# Fitting a minibinder to a TauD/TfdA-like protein

The target was a TauD/TfdA-like domain-containing protein from Actinomycetes. Its binding site combined short strands, bearing aromatic and small side chains, with loops rich in glycine, proline and leucine. All structures and binding effects described here were model predictions, and experiments might show something different.

Target sequence: MSESTTCRFTHLAACPDPGRTAHRMRSTSMPTLSLFDAHRAPRPLPEQPRGITSRLQSQGLATIEGLTTRTAVLALAQRVMRLEPHRDSDSDELTTIQDIGRRSQQSGLGGLGNGELLPHTERSSEPHPPRLMLLVCLRPATTGGEVILTDGQAVHGYLAERSPAALEALTLPNTVFYGDGGGHPSQVFTRHPGQRTSIRLRQDSLAAFSPLISGYLPQLRQAINAVQQRLTLEAGQGYLIDNYRWLHARTAFTGNRVCLRALGTPRFPMPIGFPQVAPSQVHTPAAVGGGTP

Starting binder, 85 residues: MEIDLSFKEIEIIMELFFRFLATFSDDDISAPEIEELEEMMEALIEIAEKFLEDDDNDISDEDEEKLDEDMRFLRKFLGYIKRKR

Structure prediction before any mutation:
Amino acid sequence: MSESTTCRFTHLAACPDPGRTAHRMRSTSMPTLSLFDAHRAPRPLPEQPRGITSRLQSQGLATIEGLTTRTAVLALAQRVMRLEPHRDSDSDELTTIQDIGRRSQQSGLGGLGNGELLPHTERSSEPHPPRLMLLVCLRPATTGGEVILTDGQAVHGYLAERSPAALEALTLPNTVFYGDGGGHPSQVFTRHPGQRTSIRLRQDSLAAFSPLISGYLPQLRQAINAVQQRLTLEAGQGYLIDNYRWLHARTAFTGNRVCLRALGTPRFPMPIGFPQVAPSQVHTPAAVGGGTP
Amino acid sequence: MEIDLSFKEIEIIMELFFRFLATFSDDDISAPEIEELEEMMEALIEIAEKFLEDDDNDISDEDEEKLDEDMRFLRKFLGYIKRKR
């Protein structure tokens, strides 16, 4: 009759061999968060955002840390974009993202709950969605609340290689409709001059899909699932994305998660969309897309 | 005099119309073209609604859901076209 489970730390941290068990659980959550490190911008001086803007121009994603106050978030946002207000914005044009309980069920406040948000682009039902989105974690959730990012270029490449008929259909004009009474027809992928493409997607009840593409939605979801990457944010960490390239999502959560969001137009040149790339192999561990180096 | 259409015939008509919408551009649409488009979408919705309301039509849950999705998309596009008027 033995066995104390209260001694199981000796099985995890230390066998009777004390040297090795001391470091077994030092790392908290960053052993292989390559997405954050792969896109980490240097901490710029407030007036010099070059590391951020070059990452946005090349990959459409920059990860940032050291943003522990609303003032720091606002200062960074104002340097990289002209802020665009919307009905959920505060007087400084940032939006506080937190669970507001039953008020989140009001129209237009769905992202202010604690539920899952499926992969999407921001403000997809507007005629001209904002080009940039910044999100900064001020207080992480108790459980869940993880960010999931999906590179639309990699989704496009995945479909080009594995399901070209799906990609063709998802690029046809007027095959999706986003929004209610003031919504717009659109398409998942939009072609632009110069062999460039943008992505625009929502998957909630405000989306309707043409029968021309509804049969290809499983292939689209498979591509998103194959490409998506998890991003764990600690307090003071955030990301900045090209909203015409990256999808973002959030898992359901508990606790007092608080994030700040900024939306706007870049203060620096950004050609619309992402380049279409020839079919090729990718060197990164994640299957991010069909681009050749 | 009403036309009696099968589910498959309605599906073919819906597909042809949705392919037409994929070529549609609202940059140069005229007022008569807007009115004609409204009439076509309203007629398609009515055909699908009458098919679903007729108890003699024995269709699967899957086919019923497909017609509901077709009508949902048509109603959204119809609302958009009416705003262009």

Helix 3 of the binder lay across the target's strands at T175–F177, H184–P185 and A207–S210, and reached the glycine-rich loop at G179–G183. Helix 1 and the loop after it met the target's N174, P211 and L212. Each variant was built on the running best and compared with it.

## The helix 3 face and its surroundings

The predicted effect of F73Y and F77M on target engagement was negligible, so the starting design remained the running best. The binder's F73 had nestled among the target's T175–F177 and A208–S210. Tyrosine kept that packing, reached P211 and added hydrogen bonds to the backbone of N174 and V176. M77, however, touched only P185, whereas F77 had also touched N174. A gain at one position may have offset a loss at the other.

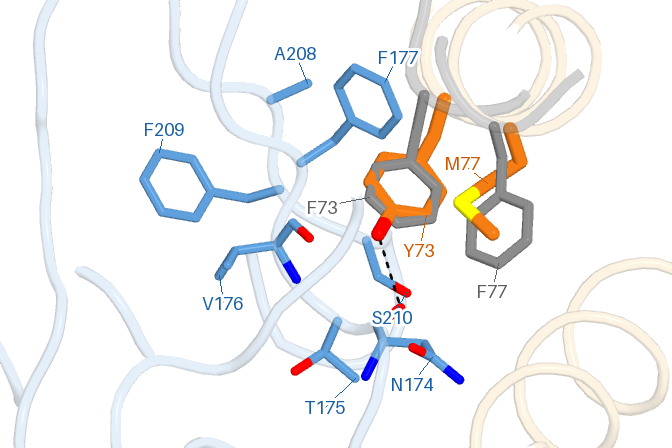
F73Y and F77M beside the target's N174–F177 and A208–S210, with old side chains in gray, new ones in orange and target residues in blue. In every panel, a dashed line is a polar contact in that particular model; some don't hold up in repeat predictions, and the text doesn't count them.

The combination of L21H, F24Y and Y80M was likely a large setback. Binder positions 21 and 24 both lost their backbone hydrogen bonds to the target's N174. On helix 3, M80 still met F177 and P185 but gave up the tyrosine's contact with H184, and the binder's R83 lost its bond to G183. With both regions disturbed, no single substitution could be blamed.

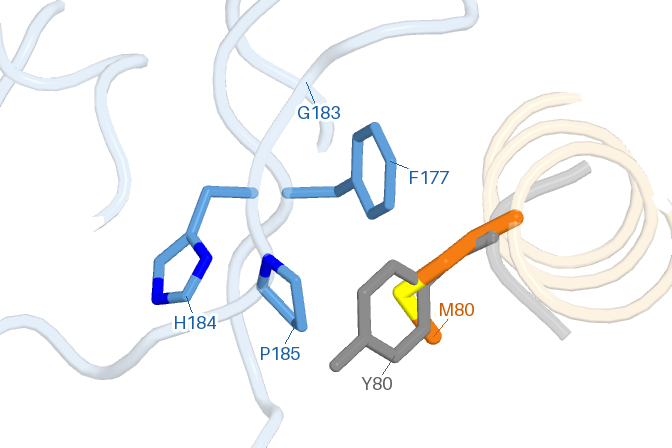
Y80M near the target's F177, G183, H184 and P185.

With S60T and D68K applied, binding was presumably maintained. Neither binder position made steady contact with the target before or after, which probably explained why even a charge reversal mattered so little. Neither substitution was kept.

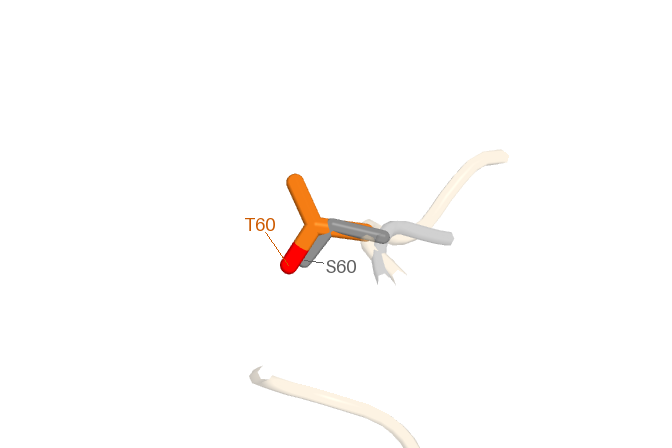
S60T, with no target residue close enough to be drawn.

## The target's F177 and its neighbors

With D26V and Y80W, binding was expected to increase, and this variant became the running best. In the binder's loop, D26 had made no steady contact, whereas valine settled against the target's P185. W80 met the same F177, H184 and P185 as tyrosine had, but offered them a broader ring system. Both changes plausibly buried more nonpolar surface, although their contributions were not separated. The binder's D70 lost contact with P211.

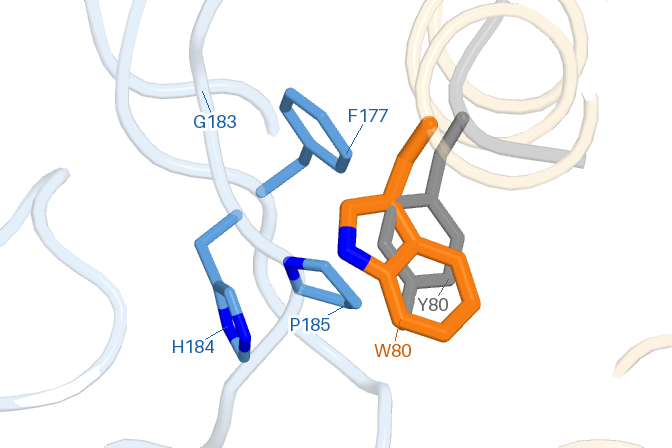
Y80W alongside the target's F177, G183, H184 and P185.

The binder with M14G, D58K and K76R was predicted to bind more avidly than the running best, and all three substitutions were carried forward. Only position 76 steadily touched the target. Lysine had packed against F177 and A208, bonded to the G179 backbone and formed a salt bridge with D180. Arginine instead lay against F177 and D180 and bonded to the S205 backbone, so the gain came despite losing the salt bridge.

Elsewhere, the binder's L21, A22 and D70 gained packing against the target's N174, P173 and P211, respectively. The binder may have seated more closely, but which substitution was responsible remained unknown.

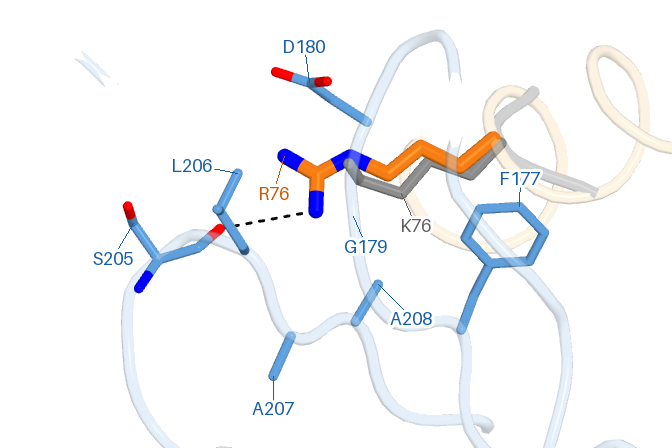
K76R among the target's F177, G179, D180 and S205–A208.

## The edges at H184 and L212

According to the prediction, the variant with I13A and D27F bound worse than the running best. Binder position 13 made no steady target contact in either form, while F27 added a contact with the target's H184 that aspartate had lacked. The contacts did not explain the decline. Shortening I13 might have weakened the binder's own packing.

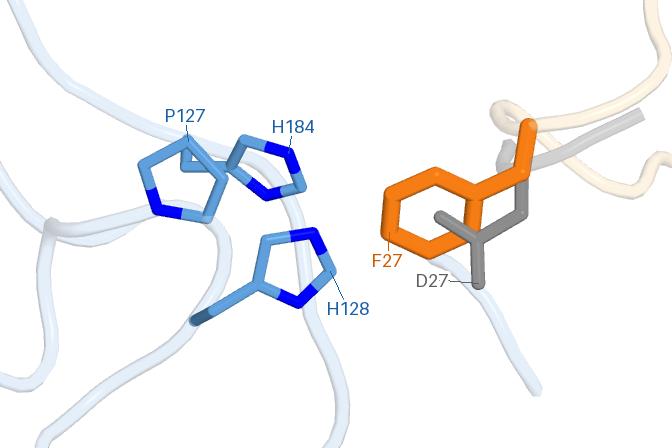
D27F near the target's P127, H128 and H184.

The modelled effect of I13A, R19T and D27F on target engagement was a large reduction. The binder's R19 had rested on the target's L212, which threonine scarcely reached, and W80 also lost contact with H184. Because this variant differed from the previous one only by R19T, the additional decline pointed to that substitution. Arginine's long aliphatic stem probably covered the leucine in a way that a short, branched side chain could not.

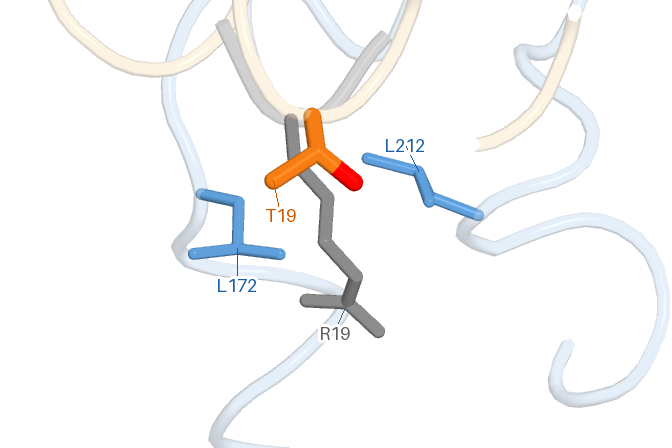
R19T beside the target's L172 and L212.

## The target's N174 and the P211–L212 loop

Together, F18I, D70F and F77W were likely a wash and were not kept. Compared with F18, I18 retained the target's L212 but exchanged P211 for S210, while F70 met P211 as aspartate had. W77 preserved packing on N174, F177 and P185 and added a hydrogen bond to the N174 backbone. Other contacts appeared too, but the binder's F73 lost F177 and A208. The larger neighbor may have displaced F73 enough to cancel the gains.

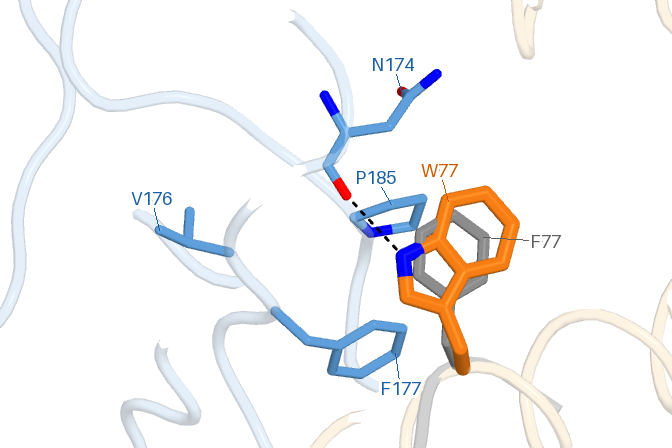
F77W beside the target's N174, V176, F177 and P185.

With F24M and D70T applied, binding presumably stayed level, and the running best was unchanged. M24 preserved the backbone hydrogen bond to the target's N174, which evidently did not require a phenyl ring. T70 touched P211, as aspartate and phenylalanine both had, suggesting a tolerant position.

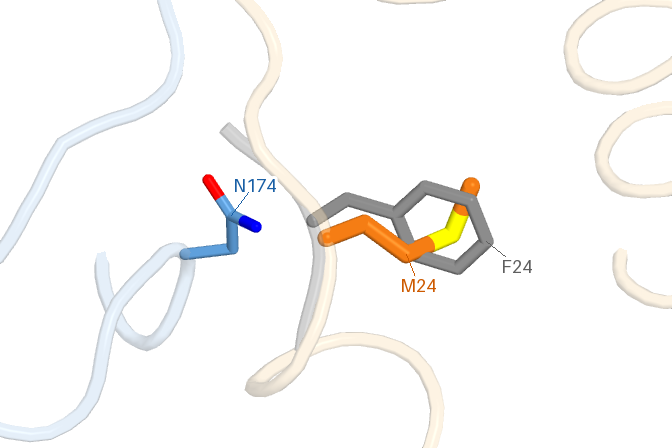
F24M next to the target's N174.

For the variant with F18L, R19T and F24M, binding was expected to decrease. L18 retained phenylalanine's partners, the target's P211 and L212, and M24 again kept the bond to N174. T19 once more fell short of the packing that arginine made on L212. That made R19T the likeliest cause, though the smaller side chain at 18 could have contributed.

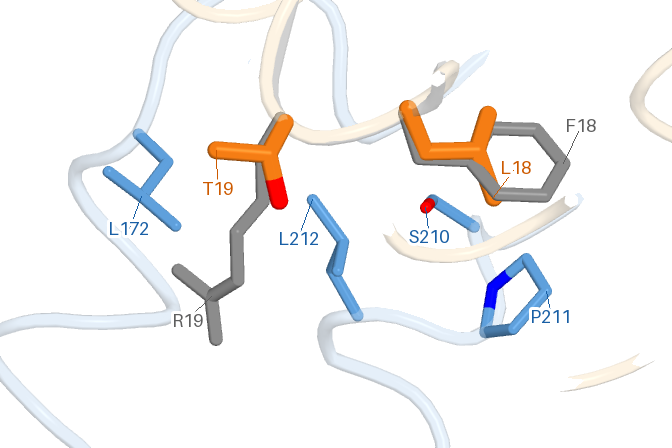
F18L and R19T facing the target's L172 and S210–L212.

## The strands and their flanking loops

The binder with F18M, F73M and R76K was predicted to bind less avidly than the running best. M18 kept the target's P211 and L212, but M73 lost the contact F73 had made with F209. A flexible chain probably filled this site less well than a flat ring. K76 exchanged arginine's D180 packing and S205 bond for A208 packing and a G179 bond, without recovering the salt bridge. Any of the three could have contributed.

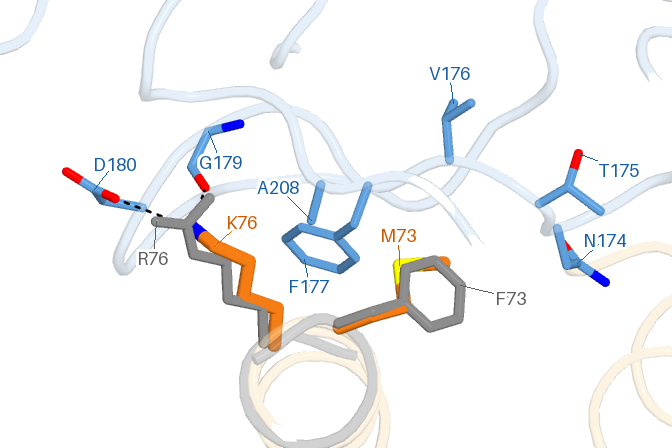
F73M and R76K near the target's N174–F177, G179, D180 and A208.

According to the prediction, the E15P and R83K variant bound worse. Binder position 15 only grazed the target's L212 in either form. R83 had lain against G182 and bonded to the backbone of both G181 and G183, whereas lysine kept only the G181 bond. Arginine's branched group of hydrogen-bond donors seemed better suited to spanning this loop. Proline could also have distorted helix 1, and the binder's L21 and W80 lost packing on N174 and H184, respectively.

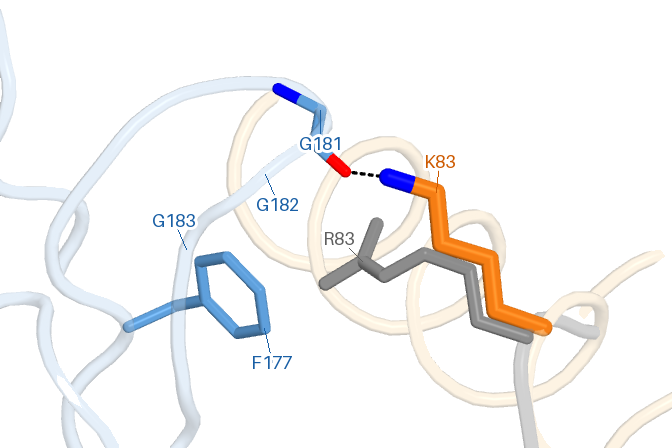
R83K beside the target's F177 and G181–G183.

The computed effect of R76F and F77N on target engagement was a large reduction, and the binder shifted its position. F76 touched the target's F177 and P185 but lost arginine's contacts with D180 and S205. N77 bonded to S210 and abandoned the packing on N174, F177 and P185. Removing a polar anchor while placing a small polar residue on a nonpolar patch plausibly unseated the helix.

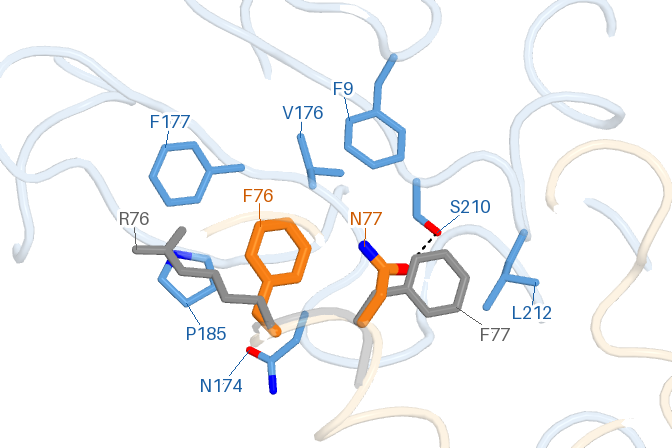
R76F and F77N, with the old binder laid onto the new pose, near the target's N174, V176, F177, P185, S210 and L212.

The pairing of F18Y and L21F was likely a setback. Y18 still met the target's P211 and L212. F21 kept the backbone bond to N174 but lost leucine's packing there, and the binder's W80 slipped off H184. The bulkier side chains may have slightly changed how the binder sat.

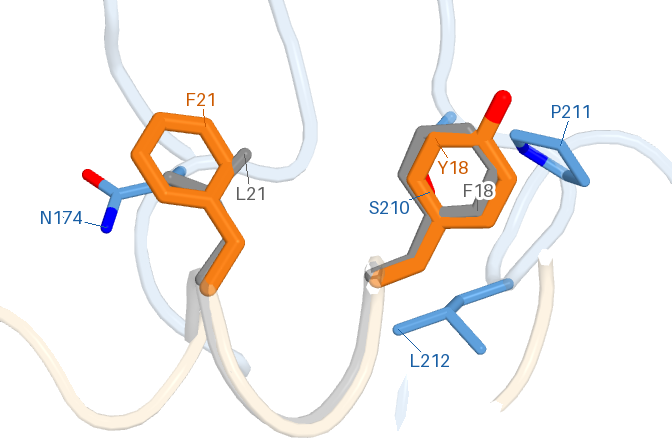
F18Y and L21F beside the target's N174 and S210–L212.

## What the target wanted

The best design overall carried M14G, D26V, D58K, K76R and Y80W. It was predicted to bind better than the starting design, and its interface was modelled with confidence.

Final sequence: MEIDLSFKEIEIIGELFFRFLATFSVDDISAPEIEELEEMMEALIEIAEKFLEDDDNKISDEDEEKLDEDMRFLRRFLGWIKRKR

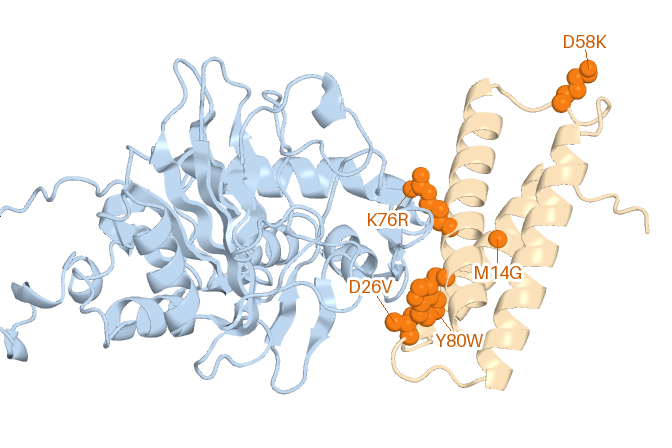
The whole final complex, with the target in pale blue, the binder in pale orange and side chains that differ from the start as orange spheres.

The predictions favored an aromatic face on the binder's helix 3: a ring at 73 between the target's strands, a large nonpolar side chain at 77, and tryptophan at 80 over F177, H184 and P185, with V26 nearby. They also favored arginines at 76 and 83, where these could reach the target's backbone. On the other side, they favored F18 and a long side chain at 19 against L212, leucine at 21, and intact backbone bonds from 21 and 24 to N174. Position 70 appeared permissive.

The predictions most clearly disfavored shortening R19, removing R76 and F77 together, and the changes that broke both backbone bonds to N174. Most of these preferences came from grouped substitutions and so remained tentative, and added contacts alone did not ensure better predicted binding.